The surface this binder covered was made of helices and loops: a short loop rich in small residues, a helical face lined with arginines, and a largely hydrophobic stretch near the C-terminus. It belonged to a putative PhzA/B-like protein from Stappiaceae.

The target sequence: MTTQQPQLTDFAALLRKALGDALKPGSETLLDMVCDEIVFEFPYAPEGAIRRLDGKAALARYLPRVGKLVSLHTLALHQVTANADHSRFVVEFSCTGESKVTASRYDQDYISVIELRDGLISTYKDYWNPLVVLAAAGSTESLRQILQNEMQDER

The starting design, a 94-residue minibinder: NFFRYSSKVNALLFILYMFLGASEDPYENIRRAAKFILIHYDILAKANGFKDLEEFREALEEAVKAVAEEEGLDEEELMEIAEELIEEIRKKLQ

Co-folded model of the target and the binder:
Amino acid sequence: MTTQQPQLTDFAALLRKALGDALKPGSETLLDMVCDEIVFEFPYAPEGAIRRLDGKAALARYLPRVGKLVSLHTLALHQVTANADHSRFVVEFSCTGESKVTASRYDQDYISVIELRDGLISTYKDYWNPLVVLAAAGSTESLRQILQNEMQDER
Amino acid sequence: NFFRYSSKVNALLFILYMFLGASEDPYENIRRAAKFILIHYDILAKANGFKDLEEFREALEEAVKAVAEEEGLDEEELMEIAEELIEEIRKKLQ
């Protein structure tokens, strides 16, 4: 997790701000904030993609791979909503960035639904726009070319 | 080092790399990526502008060779996975 440390540091800082006193003091990294049995989900992932990571070890294995694909430039926290005992949060935030694969823009809007147990994240549902991820792979330009070709053929 | 490849190859590399953190077994990770590609072949082919299965096969083979080089994996084993994927796509298109 070496080349993505600043990005994960910024994300951890955003989560500390969003979760506030509900989060165990001294949690510096995302991995410090989660319990060993964390369930990390990607509910909008398409069929066949990774939809769920079970456990801190799985999350630790996954995070470095994401950093090889995208560079994040800014993170902005927009809204935090919590239930009465602060055991469940809905966090709305966004990023700007770019694909390391294509240099295309990666501007994503996130909703994270987070449950806490004993001051640690026990469930994290990471909602993002899958079309933004597809664009980051460069597919948007090819799709535009296909649509132009299809319109010509149907004449 | 994605800048060495065409956009079509890079799209497949992006997918392959999405799966490499899924488990401790990199060959199983690539098999999972291949299954994902099979499920979504029609959309991926149209979105990336592949004219036919042959063009897709060429890009896929270049992508798995790149993964083998970058990740220190057995190229022959990754090519076998790619060949199996192509055969499954061919069956799906029939």

All the structures were models, so every effect on binding described here is a prediction rather than a measurement. Each variant was built on the best design so far, the incumbent, and compared with it.

With the first variant, F3I+F14L+F19W, predicted affinity fell steeply. In the binder's first helix, F14 had lain against target L69, V101, V133, A136 and A137, and F19 against target A49 and I50, while loop residue F3 only grazed target V101. The variant had no reliable pose. A smaller leucine may have underfilled the hydrophobic patch, but the three substitutions could not be separated.

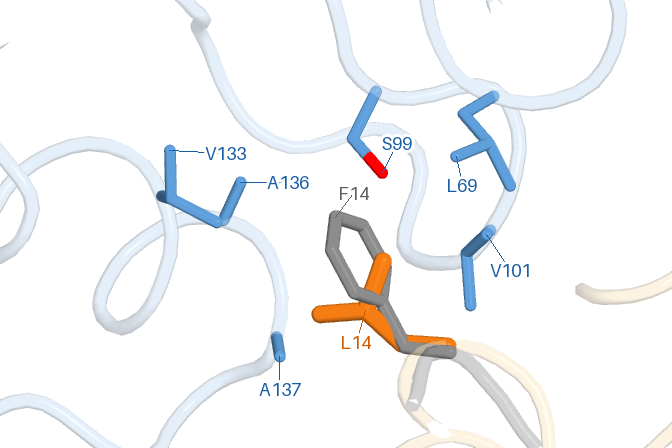
F14L beside target L69, V101, V133, A136 and A137, with the old side chain gray, the new one orange and target residues blue. Only one of the repeated predictions is pictured each time, with dashes for its possible hydrogen bonds; the discussion ignores those that don't recur across predictions.

H40Y was expected to hurt badly. From the second helix, the binder's histidine had rested on target E47 and hydrogen-bonded to its backbone. With tyrosine, the complex could not be modeled confidently, perhaps because the longer side chain put its polar group in the wrong place for that bond.

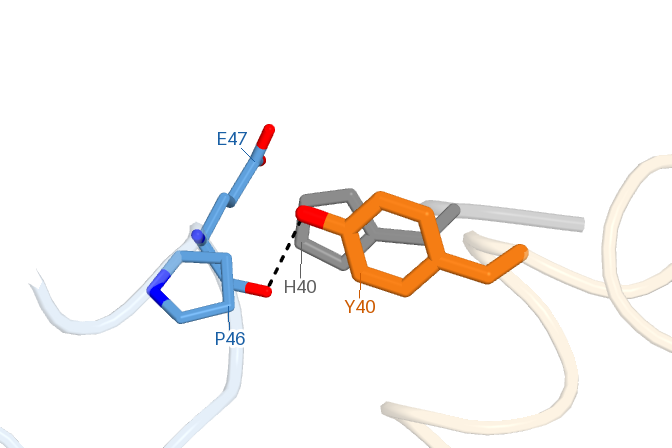
H40Y with target P46 and E47.

F19I reduced predicted binding. It exchanged the flat ring lying on target A49 and I50 for a smaller, branched side chain, and no dependable pose emerged. Since both residues are hydrophobic, the site probably needed the ring's shape or reach as well.

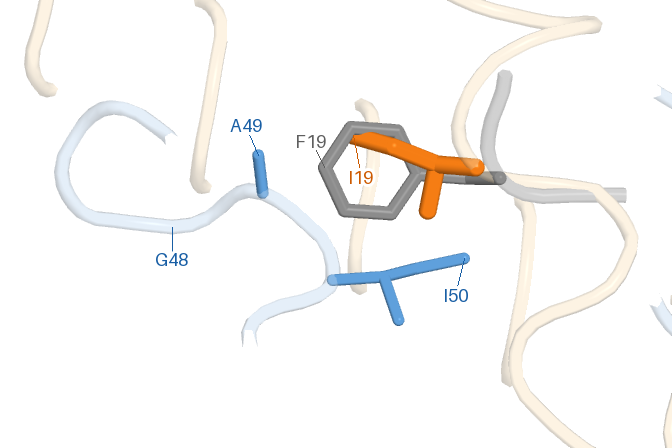
F19I with target G48, A49 and I50.

For L20I+I39V+A45K, predicted affinity dropped sharply. Binder loop residue L20 had leaned on target R65, and I39 in the second helix on target E47, whereas A45 had no stable contact. Reshaping one side chain and shortening the other may have loosened both contacts, though the pose was too uncertain to tell.

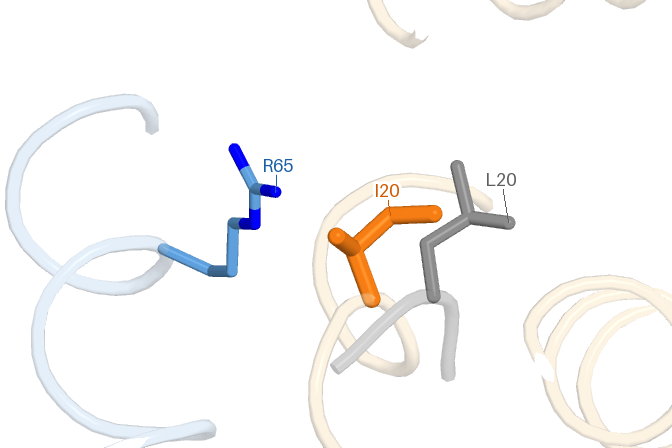
L20I with target R65.

Next came F2L+K46N, which was expected to hurt. Near the binder's N-terminus, leucine still touched target V101, as phenylalanine had. In the second helix, K46 had skimmed target S142 and I146, and its replacement made a backbone hydrogen bond to S142. Binder F19 also picked up target G48. These contacts did not explain the decline.

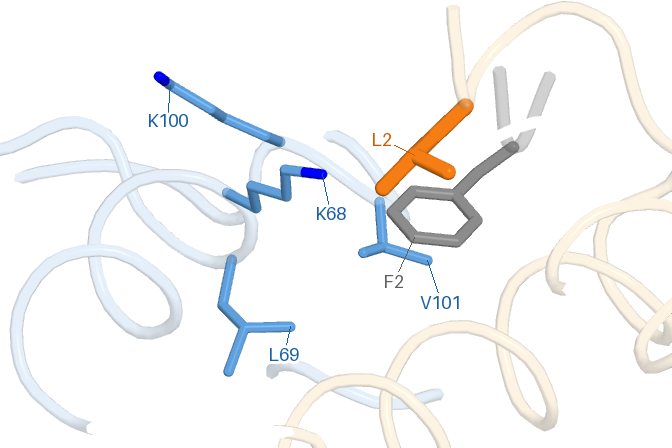
F2L with target K68, L69, K100 and V101.

Predicted binding was greatly reduced by Y17T+F36E+E71W. Binder Y17 had packed against target R65, E71 in the third helix had formed a salt bridge with that arginine, and F36 had covered target P46, G48 and A49. No trustworthy pose remained. Losing two rings and a charge pair while placing an acid near target E47 offered several possible causes.

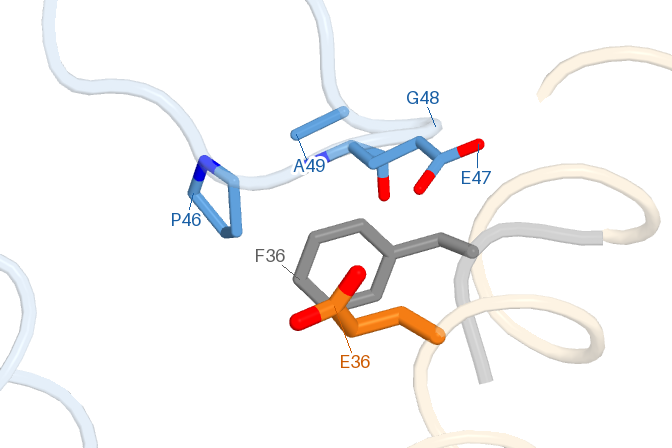
F36E with target P46, E47, G48 and A49.

A22E+E71W also brought a large fall in predicted affinity, with no secure placement of the binder. Its loop residue A22 had sat against target I50, a nonpolar neighbor likely to suit a charge poorly. Tryptophan again removed the acid that paired with target R65, but it was never tested alone.

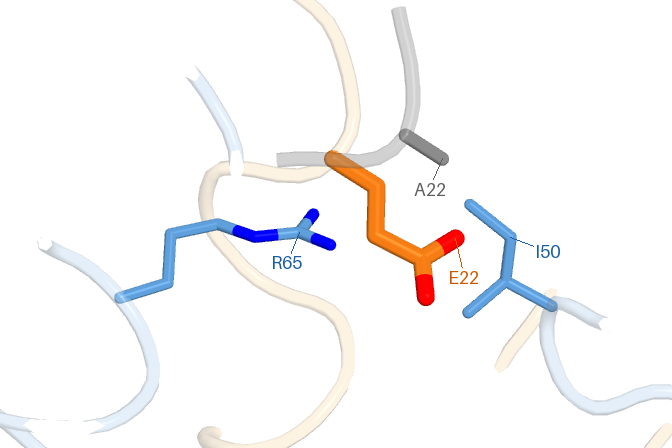
A22E with target I50 and R65.

With S7P+L13A, predicted binding improved, and this variant became the incumbent. Neither position, both in the first helix, had a lasting target contact before or after. Elsewhere, binder F3 settled onto target L69 and V101, and Y17 gained a backbone hydrogen bond to target R65. Binder F2 and N10 loosened from V101, and F14 from target A136. The effect was presumably indirect, perhaps a repositioning of the binder's N-terminal end.

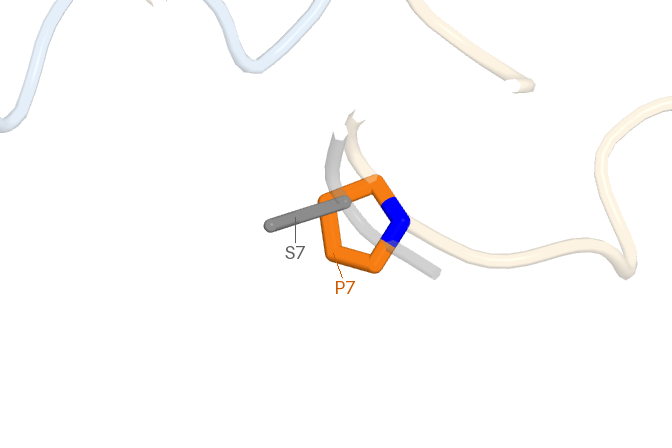
S7P, with no target residue near enough to be drawn.

N10E+A34K+L73I was expected to do considerable harm. Binder N10 now only brushed target V101, and neither A34 in the second helix nor L73 in a loop engaged the target consistently. The variant could not be placed with confidence, and such sparse contacts did not account for that.

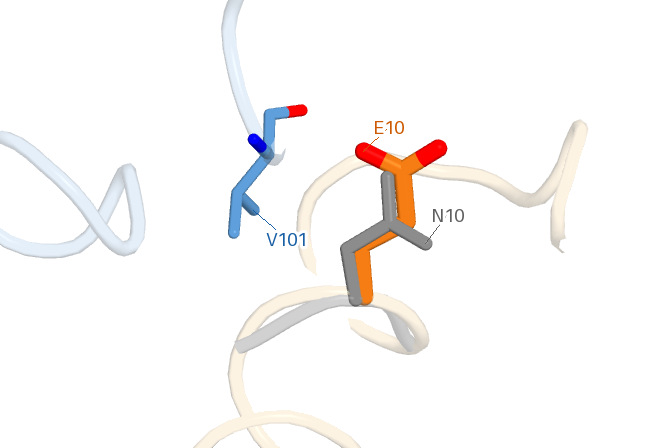
N10E with target V101, the variant laid onto the earlier design's pose.

Predicted affinity fell a long way with L20M+I39D+A47E. Binder position 20 stayed marginal to target R65. At the end of the second helix, binder A47 had hovered by target S139 through L143, and the new glutamate packed against S142. Aspartate at binder position 39 gave up isoleucine's contact with target E47, and binder F36 lost target P46. Repulsion between the aspartate and target E47 was a plausible contributor.

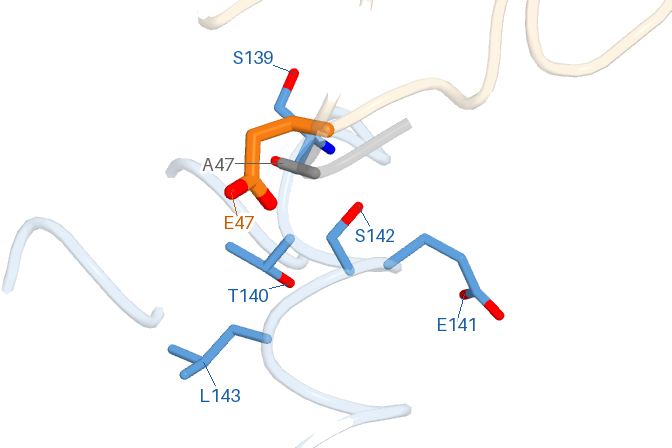
A47E with target S139, T140, E141, S142 and L143.

A47E+N48M reduced predicted binding. This time the binder's glutamate hydrogen-bonded to target T140 through both backbone and side chain. However, binder N48 had rested on target S139, and methionine made only glancing contacts nearby. Binder Y17 left target R65 and F3 left L69, although F3, F14 and M18 gained packing on target K100, A136 and V133, respectively. The added hydrogen bonds apparently did not make up for the rest.

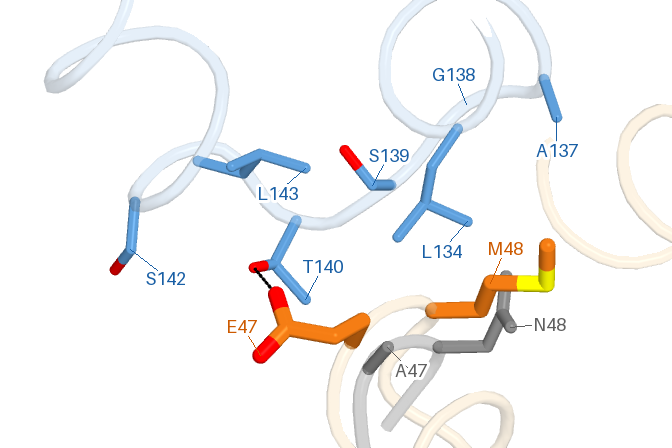
A47E+N48M with target L134, S139, T140, S142 and L143.

R32I was expected to hurt. In the binder's second helix, arginine had just reached target I50, and isoleucine just reached target G48. Binder Y17 moved from target R65 to L69 and M18 lost its packing on Y62, while F14 and L20 gained target A136 and R65, respectively. This mixed exchange gave no clear reason for the result.

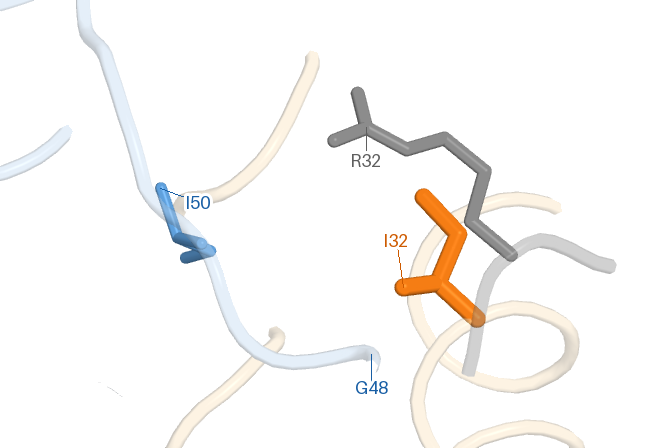
R32I with target G48 and I50.

Predicted affinity rose with I15F, which was carried forward as the incumbent. The isoleucine in the binder's first helix had made no persistent contact, whereas phenylalanine reached target L134 and A137, probably extending the hydrophobic patch begun by binder F14. Binder N1 and F3 also engaged target K100, and F14 regained A136. As with R32I, binder Y17 let go of target R65 and M18 stopped packing on Y62, so those contacts seemed expendable.

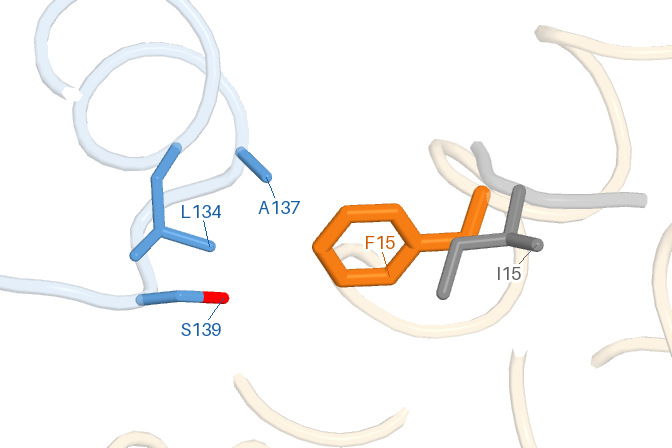
I15F with target L134, A137 and S139.

F36W+I39D cut predicted binding severely. The tryptophan kept phenylalanine's contacts with target G48 and A49, added P46 and hydrogen-bonded to the backbone of target E47. The aspartate, however, again lost contact with that glutamate. Binder M18 and G21 also lost backbone hydrogen bonds to target Y62 and R61, respectively, and F19 came off target G48. Both variants containing I39D had fared very poorly, which cast suspicion on the acid without isolating it.

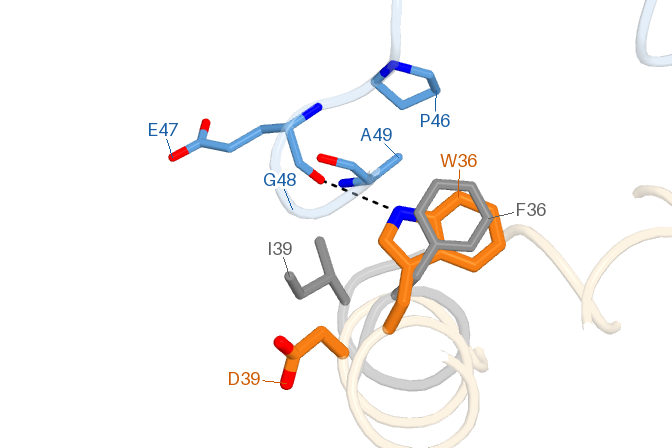
F36W+I39D with target P46, E47, G48 and A49.

N29D+I43L+A47M was expected to help, and it took over as the incumbent. Binder positions 29 and 43, in the second helix, stayed clear of the target. Binder A47 had made backbone hydrogen bonds to target S142 and L143; methionine kept the latter and laid its side chain against L134 and L143. Binder A22 gained target Y62, while E24 lost its packing on R61. A flexible, nonpolar chain between two leucines was the likeliest benefit, though the other substitutions may have contributed.

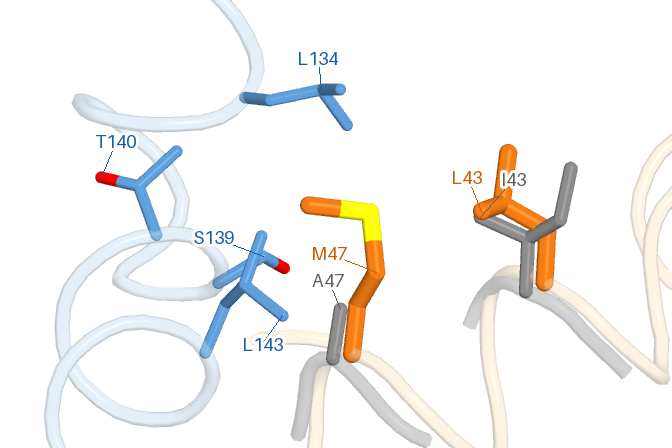
A47M and I43L with target L134, S139, T140 and L143.

With N10D+F19W, predicted affinity fell. Binder position 10 remained at the fringe of target V101. Tryptophan still lay on target A49 and I50, but traded phenylalanine's packing on G48 for a hydrogen bond to its backbone. The larger ring may have fitted less well, although the aspartate's share was unknown.

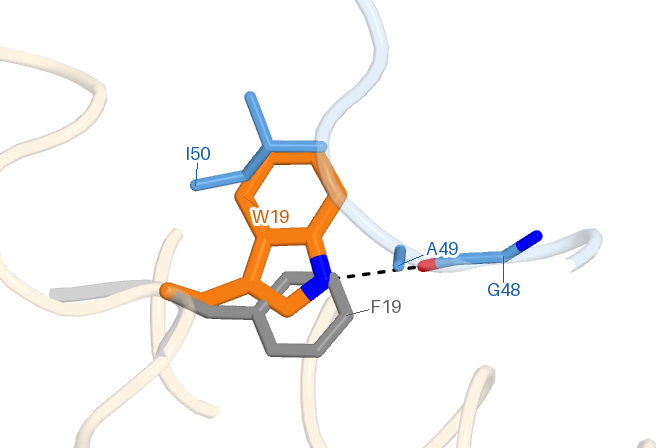
F19W with target G48, A49 and I50.

The best design overall therefore carried S7P+L13A+I15F+N29D+I43L+A47M. Its predicted binding was greatly improved over the start, and its interface was modeled with confidence.

Its sequence: NFFRYSPKVNALAFFLYMFLGASEDPYEDIRRAAKFILIHYDLLAKMNGFKDLEEFREALEEAVKAVAEEEGLDEEELMEIAEELIEEIRKKLQ

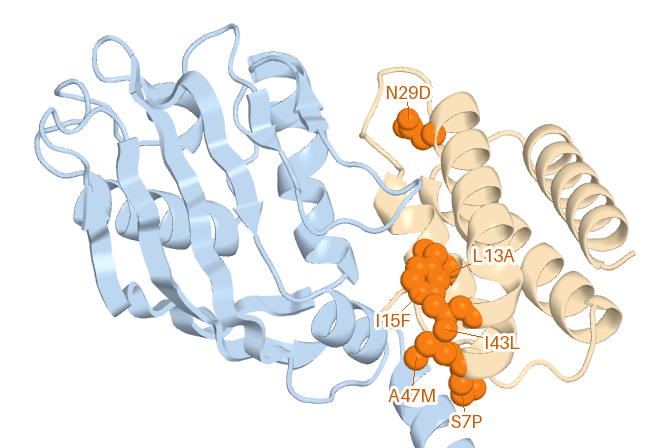
The whole final complex, with the target pale blue, the binder pale orange and the side chains that differ from the start as orange spheres.

What the predictions favored, in the end, was broad nonpolar coverage of the target's hydrophobic patch. Binder F14 lay across target L69, V101, V133, A136 and A137, with F3 beside it, while F15 and M47 extended the coverage to L134 and L143. On the target loop from E47 to I50, the favored arrangement was phenylalanine at binder positions 19 and 36, isoleucine at 39, and histidine at 40 for its hydrogen bond to the target backbone.

Polar contacts completed the modeled interface. The binder's backbone from M18 to S23 hydrogen-bonded to target R61, Y62 and R65, with a small alanine at position 22 against target I50. The acid at binder position 71 paired with R65, and binder N48 bonded to target S139.

The predictions argued most directly against H40Y, F19I and R32I, each tested alone. More tentatively, they disfavored acids at binder positions 10, 39 and 47, and tryptophan at 19 or 71. Against this target, an extra hydrogen bond was no guarantee of better predicted binding, and well-placed hydrophobic side chains looked the more promising choice.